The target is a DUF3368 domain-containing protein from an unclassified Synechococcus.

Target sequence: MPVMIDYDKLHGKLSMSKLLSIEPAPLRKLLKAGLRRGASPQELNVVIVDQFKWSPDSEEARRLLGHLKDIGWLVFEQERWKTHF

Starting binder sequence: ARELLARLSEEEREALAFYEKLSRKSPRIGRRLRGAAVRFLRQLRTTPKDDEEERREIRQSFYVEMLDAMDDEEDEEAAAKKKKKKKKKKKQ

In silico complex, binder last:
């Protein structure tokens, strides 16, 4: 079952309400991994494989992570990916 | 309680509003998260308002607890379906 991302809904500033209601669940779990201390590249790759069933090197994974970085929801700092509000 | 709520930031009030929404949808989640909600408010009460870094950590901890509760309920539902399927196959 392929994971489908509605990129038109991924815009603006991330908020508590938006994060808790984000669909699909794999995306919500990815953003959860970036909370608090965040996720190492290896930890984030595990979420991609386990939840999305994508290779970390796939076009799908690169597009999603690139988009989330572009809109400021994921930021790479101190060798970890962090979810920013 | 009302006085404390008036002193919370918009983001902190939003977190409580979402907790209340989850509790109305699932009393089970609400009961699970009650301790986390109390801890959230207690920590904010004892943290200076201008200590944004610590207040952010307190908010994110509560977010993680709410997300964990949602994920665990989904996992329990999936496990229950598997157990019913396995029990049905065993009887056949």
């Amino acid at each position: 079952m392929p994971v489908m991302i509605d990129y038109d809904k991924l815009h603006g500033k991330l908020s508590m309400s938006k994060l808790l209601s984000i669909e699909p669940a794999p995306l919500r779990k990815l953003l959860k991994a970036g909370l608090r201390r965040g996720a190492s590249p290896q930890e984030l790759n595990v979420v991609i494989v386990d939840q999305f069933k994508w290779s970390p090197d796939s076009e799908e994974a690169r597009r999603l992570l690139g988009h989330l970085k572009d809109i400021g929801w994921l930021v790479f700092e101190q060798e970890r990916w962090k979810t920013h509000f | 309680a009302r006085e404390l709520l008036a002193r919370l930031s918009e983001e902190e009030r939003e977190a409580l509003a979402f907790y209340e929404k989850l509790s109305r949808k699932s009393p089970r989640i609400g009961r699970r998260l009650r301790g986390a909600a109390v801890r959230f408010l207690r920590q904010l009460r004892t943290t200076p308002k201008d200590d944004e870094e610590e207040r952010r950590e307190i908010r994110q901890s509560f977010y993680v607890e709410m997300l964990d509760a949602m994920d665990d309920e989904e996992d329990e539902e999936a496990a229950a379906k598997k157990k019913k399927k396995k029990k049905k196959k065993k009887k056949q």

Every structure and binding outcome described here comes from computation rather than experiment.

Relative to the starting design, the initial running best, E14->A/D71->S/E74->L greatly weakens the predicted association with the target. In the binder's fourth helix, D71 forms salt bridges with target R28 and K32, and E74 with R28, while E14 in the second helix only grazes target S15 and M16. The mutant has no reliable pose, perhaps because it gives up so much negative charge opposite a basic surface.

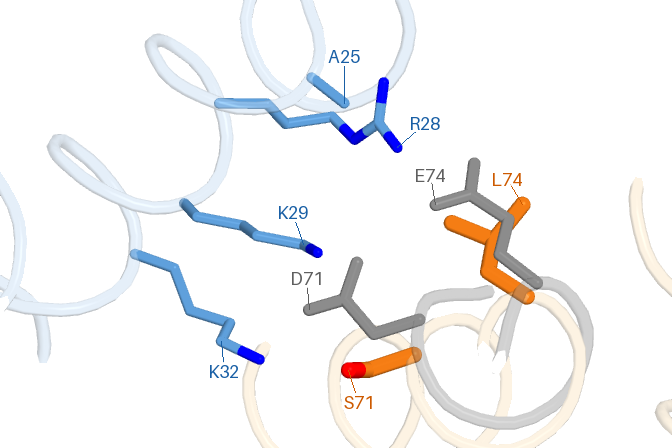
D71->S/E74->L laid onto the earlier pose near target R28, K29 and K32, with old side chains gray, new ones orange and target residues blue. Here and below, any dashes link polar atoms that lie close in one sampled model; some don't hold up in repeat predictions, and the text doesn't count them.

In the L67->N/M70->F mutant, the predicted bond with the target is far weaker than in the running best. Binder L67 lies against target L19, L20, R28 and K32, and M70, a turn further along, against L20 and R28. No dependable pose emerges. Asparagine plausibly suits this greasy site poorly, although the rigid phenylalanine may contribute.

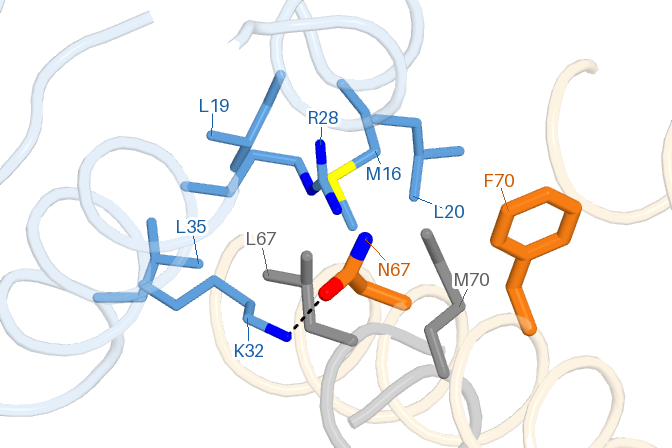
L67->N/M70->F with target L19, L20, R28 and K32.

E14->D/E74->K renders the binder about as sticky toward the target as before, by prediction. Binder D14 makes no lasting contact, and K74 replaces the salt bridge to target R28 with a nearby like charge. A new salt bridge between binder E57 and target R36 may compensate, but the bridge at position 74 appears dispensable.

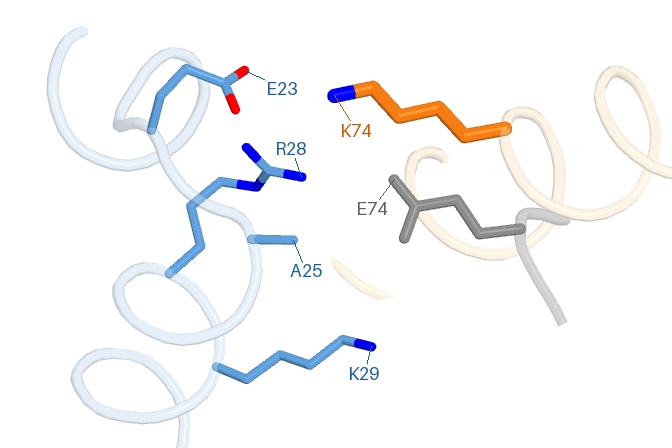
E74->K with target E23, R28 and K29.

The E14->Q/F18->I/V64->I/L67->K mutant shows sharply reduced predicted binding and cannot be placed with confidence. In the running best, binder F18 rests on target L20, and V64 on L35 and R36. Lysine at 67 is a likely culprit, since it brings positive charge to a site bordered by target leucines, R28 and K32, but the swaps cannot be separated.

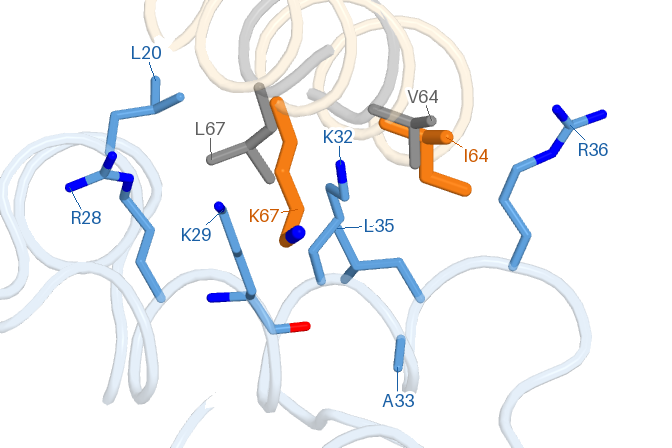
L67->K/V64->I laid onto the earlier pose near target L20, R28, K32, L35 and R36.

The E57->N/Y63->D mutant's predicted binding falls far short of the running best. Binder position 57 merely brushes target R36 with either residue. Y63, however, lies against target M16 and F85, and aspartate keeps only M16. A short, charged side chain probably makes a poor cover for this hydrophobic patch.

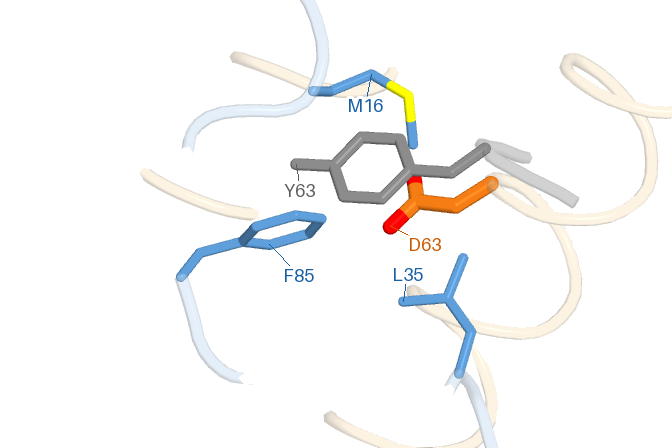
Y63->D with target M16, L35 and F85.

Relative to the running best, F18->Q/E57->Y/E74->Q strengthens the predicted association, and these swaps are carried forward. Binder Q18 reaches target M16 and S17 as well as L20, Y57 lies along target R36 and R37, and Q74 holds R28 by a hydrogen bond in place of a salt bridge. Binder L22 also meets L20, though M66 loses it and L67 loses R28. Broader coverage at the edges of the site may explain the gain.

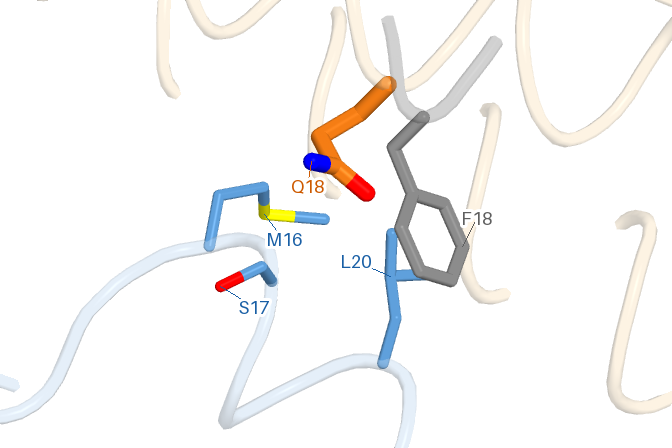
F18->Q with target M16, S17 and L20.

In the Q18->E/Y63->Q/L67->F/D75->Q mutant, the modelled bond is much weaker than in the running best, and no credible pose is found. The swaps alter the binder's cover over target M16, L19, L20 and F85 and remove the charge that pairs binder D75 with target K29. A polar residue at 63 and a bulky ring at 67 are both plausible liabilities.

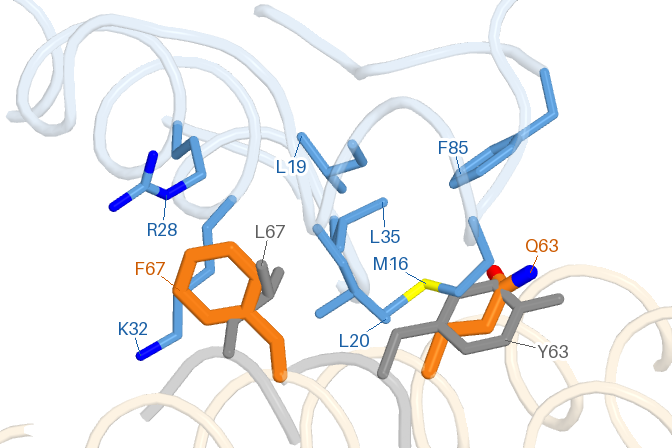
L67->F/Y63->Q with target M16, L19, L20 and F85.

E14->T/Q60->L/S61->E is predicted to make the binder far less sticky. Binder Q60 touches target L35 and hydrogen-bonds to the backbone of R36, and S61 also hydrogen-bonds to R36. In the mutant the pose shifts, none of the new residues holds a steady contact, and binder Y57 leaves R36. Losing these hydrogen bonds together may loosen the hold on the target loop.

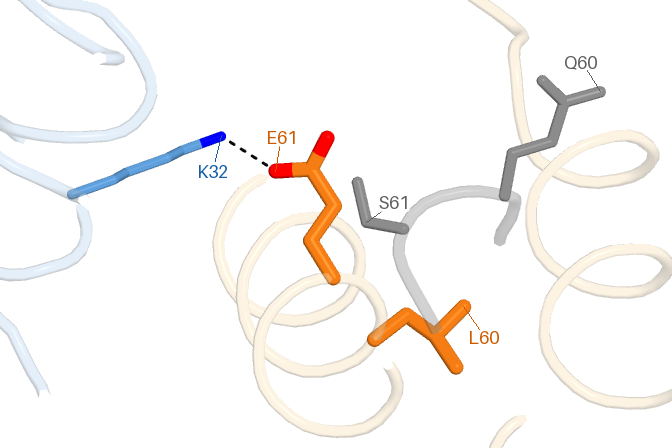
Q60->L/S61->E near target K32, with the old binder laid onto the new pose.

The L67->V/D71->K mutant shows reduced predicted binding. The shorter valine touches target R28 and K32 but no longer reaches L19 or L20. Binder K71 stays against target K29 but forfeits the salt bridge to K32. Both lost hydrophobic contact and added positive charge could be responsible, and a new bridge from binder D68 to K29 does not make up for them.

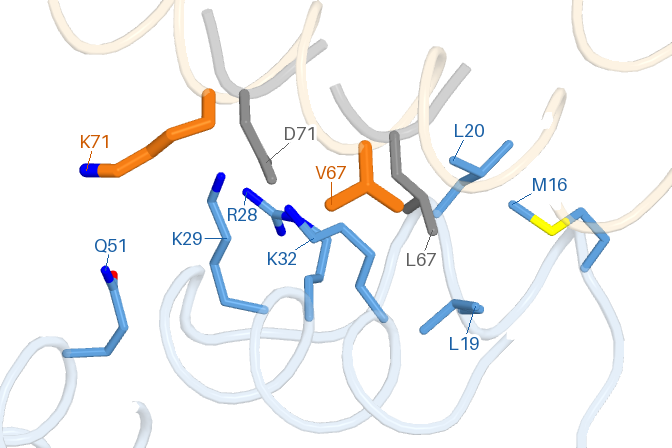
L67->V/D71->K with target L19, L20, R28, K29 and K32.

The E14->A/L67->T mutant badly underperforms the running best in predicted binding. Binder T67 retains target L20 but loses L19 and K32, and binder Q18 slips off target M16. Because E14 has only a glancing contact with target S17 to lose, the smaller, more polar residue at 67 is the likelier cause.

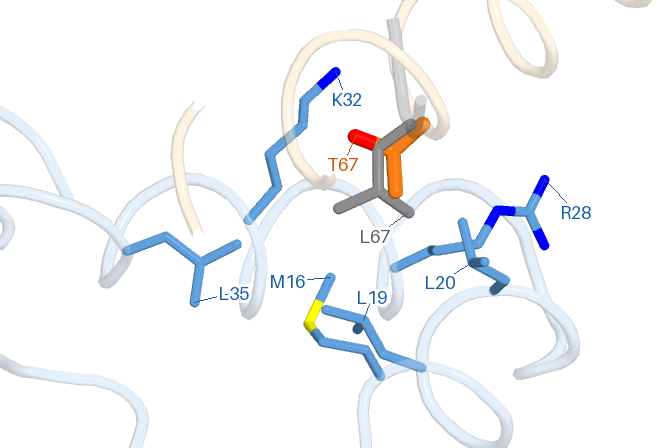
L67->T with target L19, L20 and K32.

Relative to the running best, Q18->G/V64->G/D75->Y weakens the predicted association. Binder G18 only skims target L20, G64 only skims K32 and L35, and Y75 offers nothing in place of the salt bridge to K29. Glycine removes side-chain packing and also tends to destabilize helices, either of which could matter here.

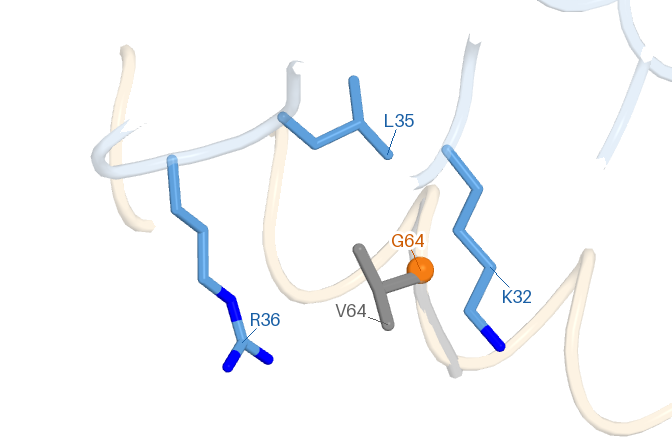
V64->G with target K32, L35 and R36.

In the A17->I/Q60->D mutant, the predicted bond is stronger than in the running best, which it replaces. Binder position 17 has no steady target contact before or after. D60 keeps target L35 and the backbone hydrogen bond to R36, and now also packs against that arginine, whose charge should suit an aspartate. Binder R59 gains target F85, while D71 loses its bridge to K32. The contacts point to D60, though an indirect effect of I17 remains possible.

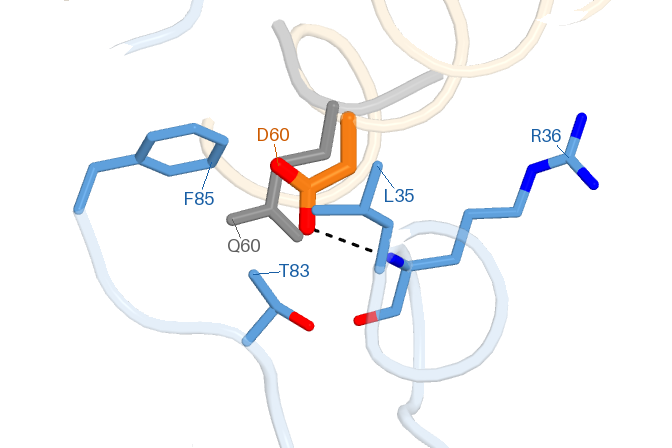
Q60->D with target L35, R36 and F85.

T47->A/Y63->L/M70->V/D71->T renders the binder stickier in the prediction, and this mutant becomes the running best. Binder L63 gives up target M16 but nestles among L19, L20, L35 and F85, while binder E14 and R59 take over M16. V70 has little contact with L20, T71 trades a salt bridge to target R28 for a hydrogen bond, and A47, in a binder loop, stays clear of the target. Leucine's fit to the hydrophobic cluster is the most plausible source of the gain, although it is not tested alone.

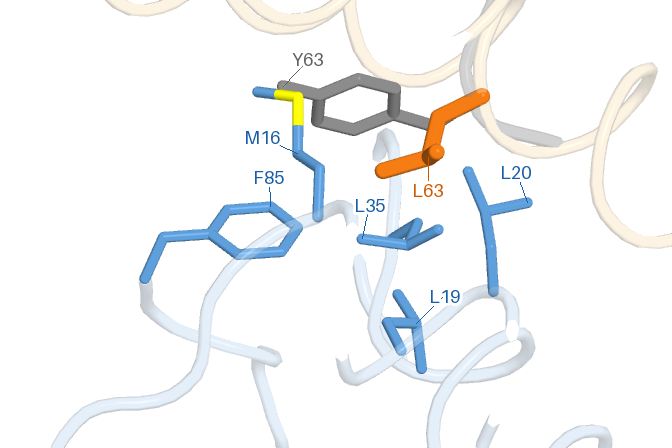
Y63->L with target M16, L19, L20, L35 and F85.

The Q18->F/S61->Q/V64->Y/M66->W mutant shows greatly reduced predicted binding. Binder Q61 hydrogen-bonds to target R36 and W66 lies on M16 and L20, but F18 loses M16 and Y64 loses L35. Binder L22 and L67 also part from target L20 and R28, respectively. The large rings may keep the helices from seating closely.

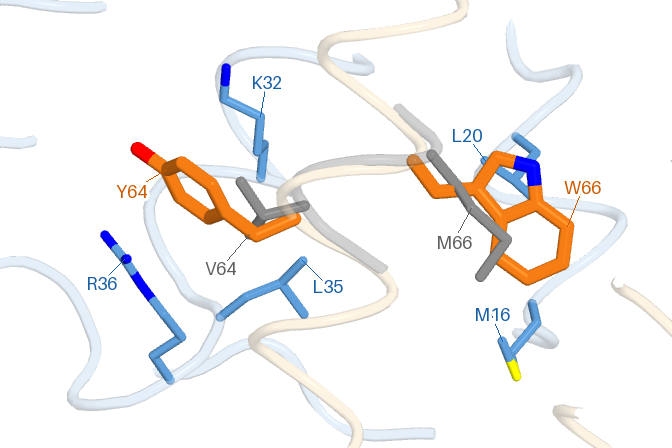
V64->Y/M66->W with target M16, L20, K32, L35 and R36.

The E14->D/K85->G mutant's predicted binding parallels the running best. Binder D14 touches target M16 just as glutamate does, so the shorter acid appears sufficient. Binder position 85, far along the fourth helix, makes no stable contact with either residue.

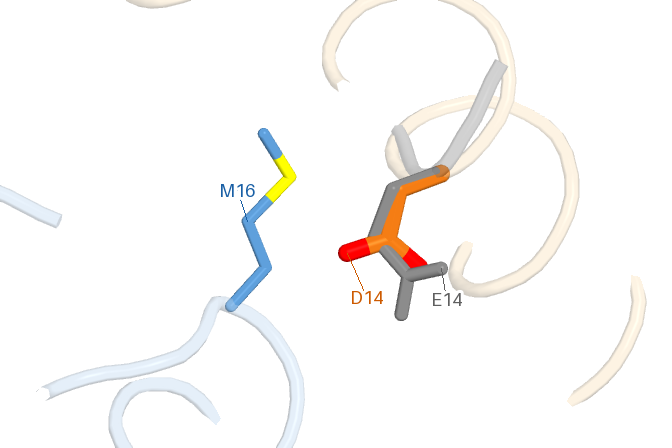
E14->D with target M16.

Relative to the running best, V64->A/K81->A leaves the predicted association essentially unaltered. Binder A64 keeps target K32 but loses L35 and R36, binder D68 gains packing against K32, and position 81 remains off the interface. Valine's extra contacts therefore seem expendable when a small, helix-favoring residue takes its place.

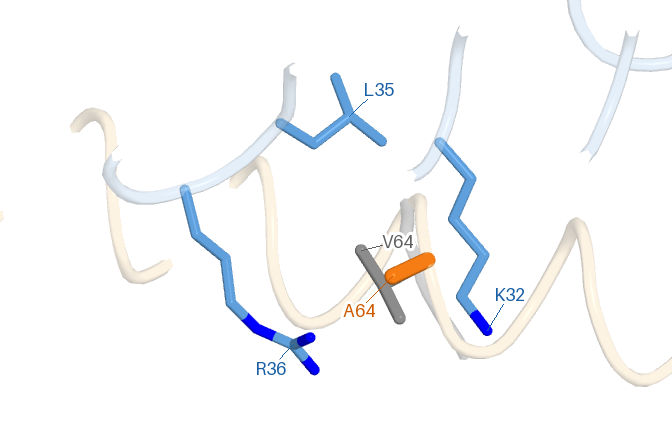
V64->A with target K32, L35 and R36.

In the S61->T/L63->I/Q74->E/K91->H mutant, the modelled bond is about as strong as in the running best. Binder I63 keeps target L35 and F85 and exchanges L19 and L20 for M16, while T61 adds a hydrogen bond to R36. E74 forms a salt bridge with target R28 in place of hydrogen bonds to E23 and R28, and H91 makes no contact. These exchanges appear to balance, suggesting that isoleucine also suits position 63.

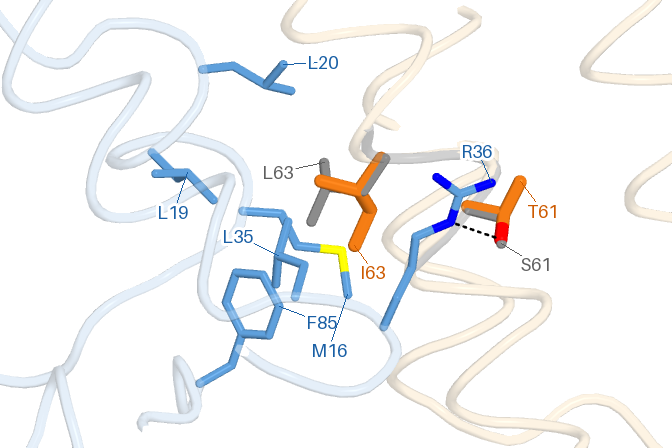
L63->I/S61->T with target M16, L19, L20, L35, R36 and F85.

E14->P/A15->I/Q18->R/L63->Y leaves the binder much less sticky, as modelled. Binder Y63 returns to target M16 and F85, abandoning L19, L20 and L35. Binder positions 14, 15, 18 and 59 all lose M16, although R18 hydrogen-bonds to target S17. Proline may distort the second helix, so the loss cannot be assigned to tyrosine alone.

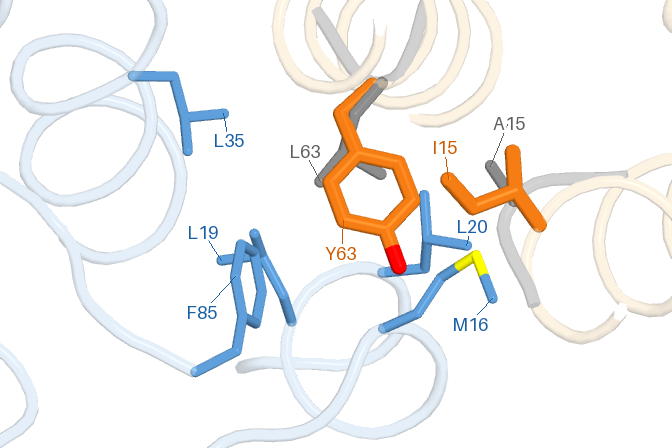
L63->Y/A15->I with target M16, L19, L20, L35 and F85.

The S9->D/K49->P/D60->L/S61->T mutant shows roughly unchanged predicted binding. Binder loop positions 9 and 49 do not engage the target, and T61 only brushes target R36. L60 still rests on R36 but loses L35 and the backbone hydrogen bond. That bond is thus not essential here, and the contacts do not explain why leucine is tolerated now but accompanied a large loss earlier.

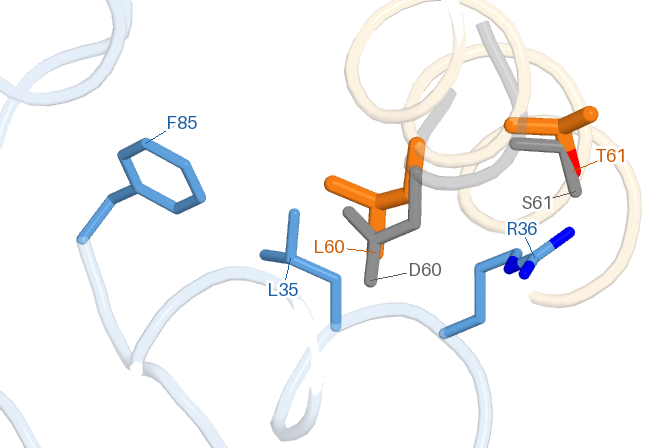
D60->L/S61->T with target L35, R36 and F85.

The best design overall is the T47->A/Y63->L/M70->V/D71->T mutant, which inherits F18->Q/E57->Y/E74->Q and A17->I/Q60->D. It has a confidently modelled interface and is predicted to bind far better than the starting design.

Final binder sequence: ARELLARLSEEEREALIQYEKLSRKSPRIGRRLRGAAVRFLRQLRTAPKDDEEERRYIRDSFLVEMLDAVTDEQDEEAAAKKKKKKKKKKKQ

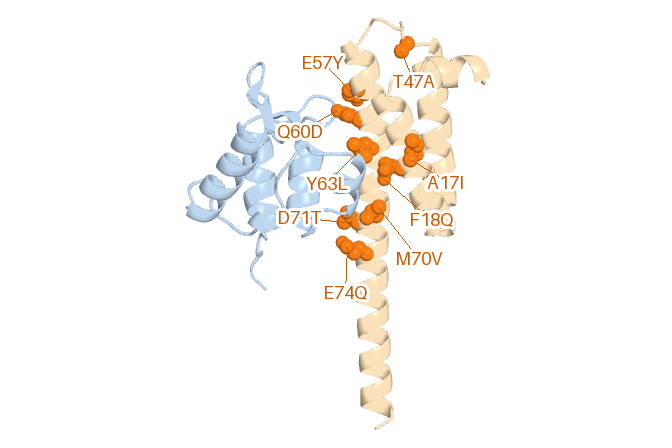
The whole final complex, with the target pale blue, the binder pale orange and side chains that differ from the start as orange spheres.

The predictions favor a binder that covers target L19, L20, L35 and F85 with medium-sized aliphatic side chains. Binder position 63 does best with leucine or isoleucine, and position 67 with leucine: every mutant that puts a smaller, polar, charged or aromatic residue at 67 fares worse, though always alongside other swaps. Around this core, the favored binder has glutamine at 18 over target M16, S17 and L20, tyrosine at 57 along R36 and R37, aspartate at 60 beside R36, and valine or alanine at 64.

Toward target R28 and K32, the favored design pairs binder D68 with K32 and offers R28 neutral hydrogen-bonding partners at 71 and 74, so not every salt bridge needs to be kept. The predictions argue for avoiding polar residues at 63, and more tentatively against glycine or proline in the contacting stretches of helix, large rings at 64 and 66, and lysine at 67 or 71, opposite the target's basic residues.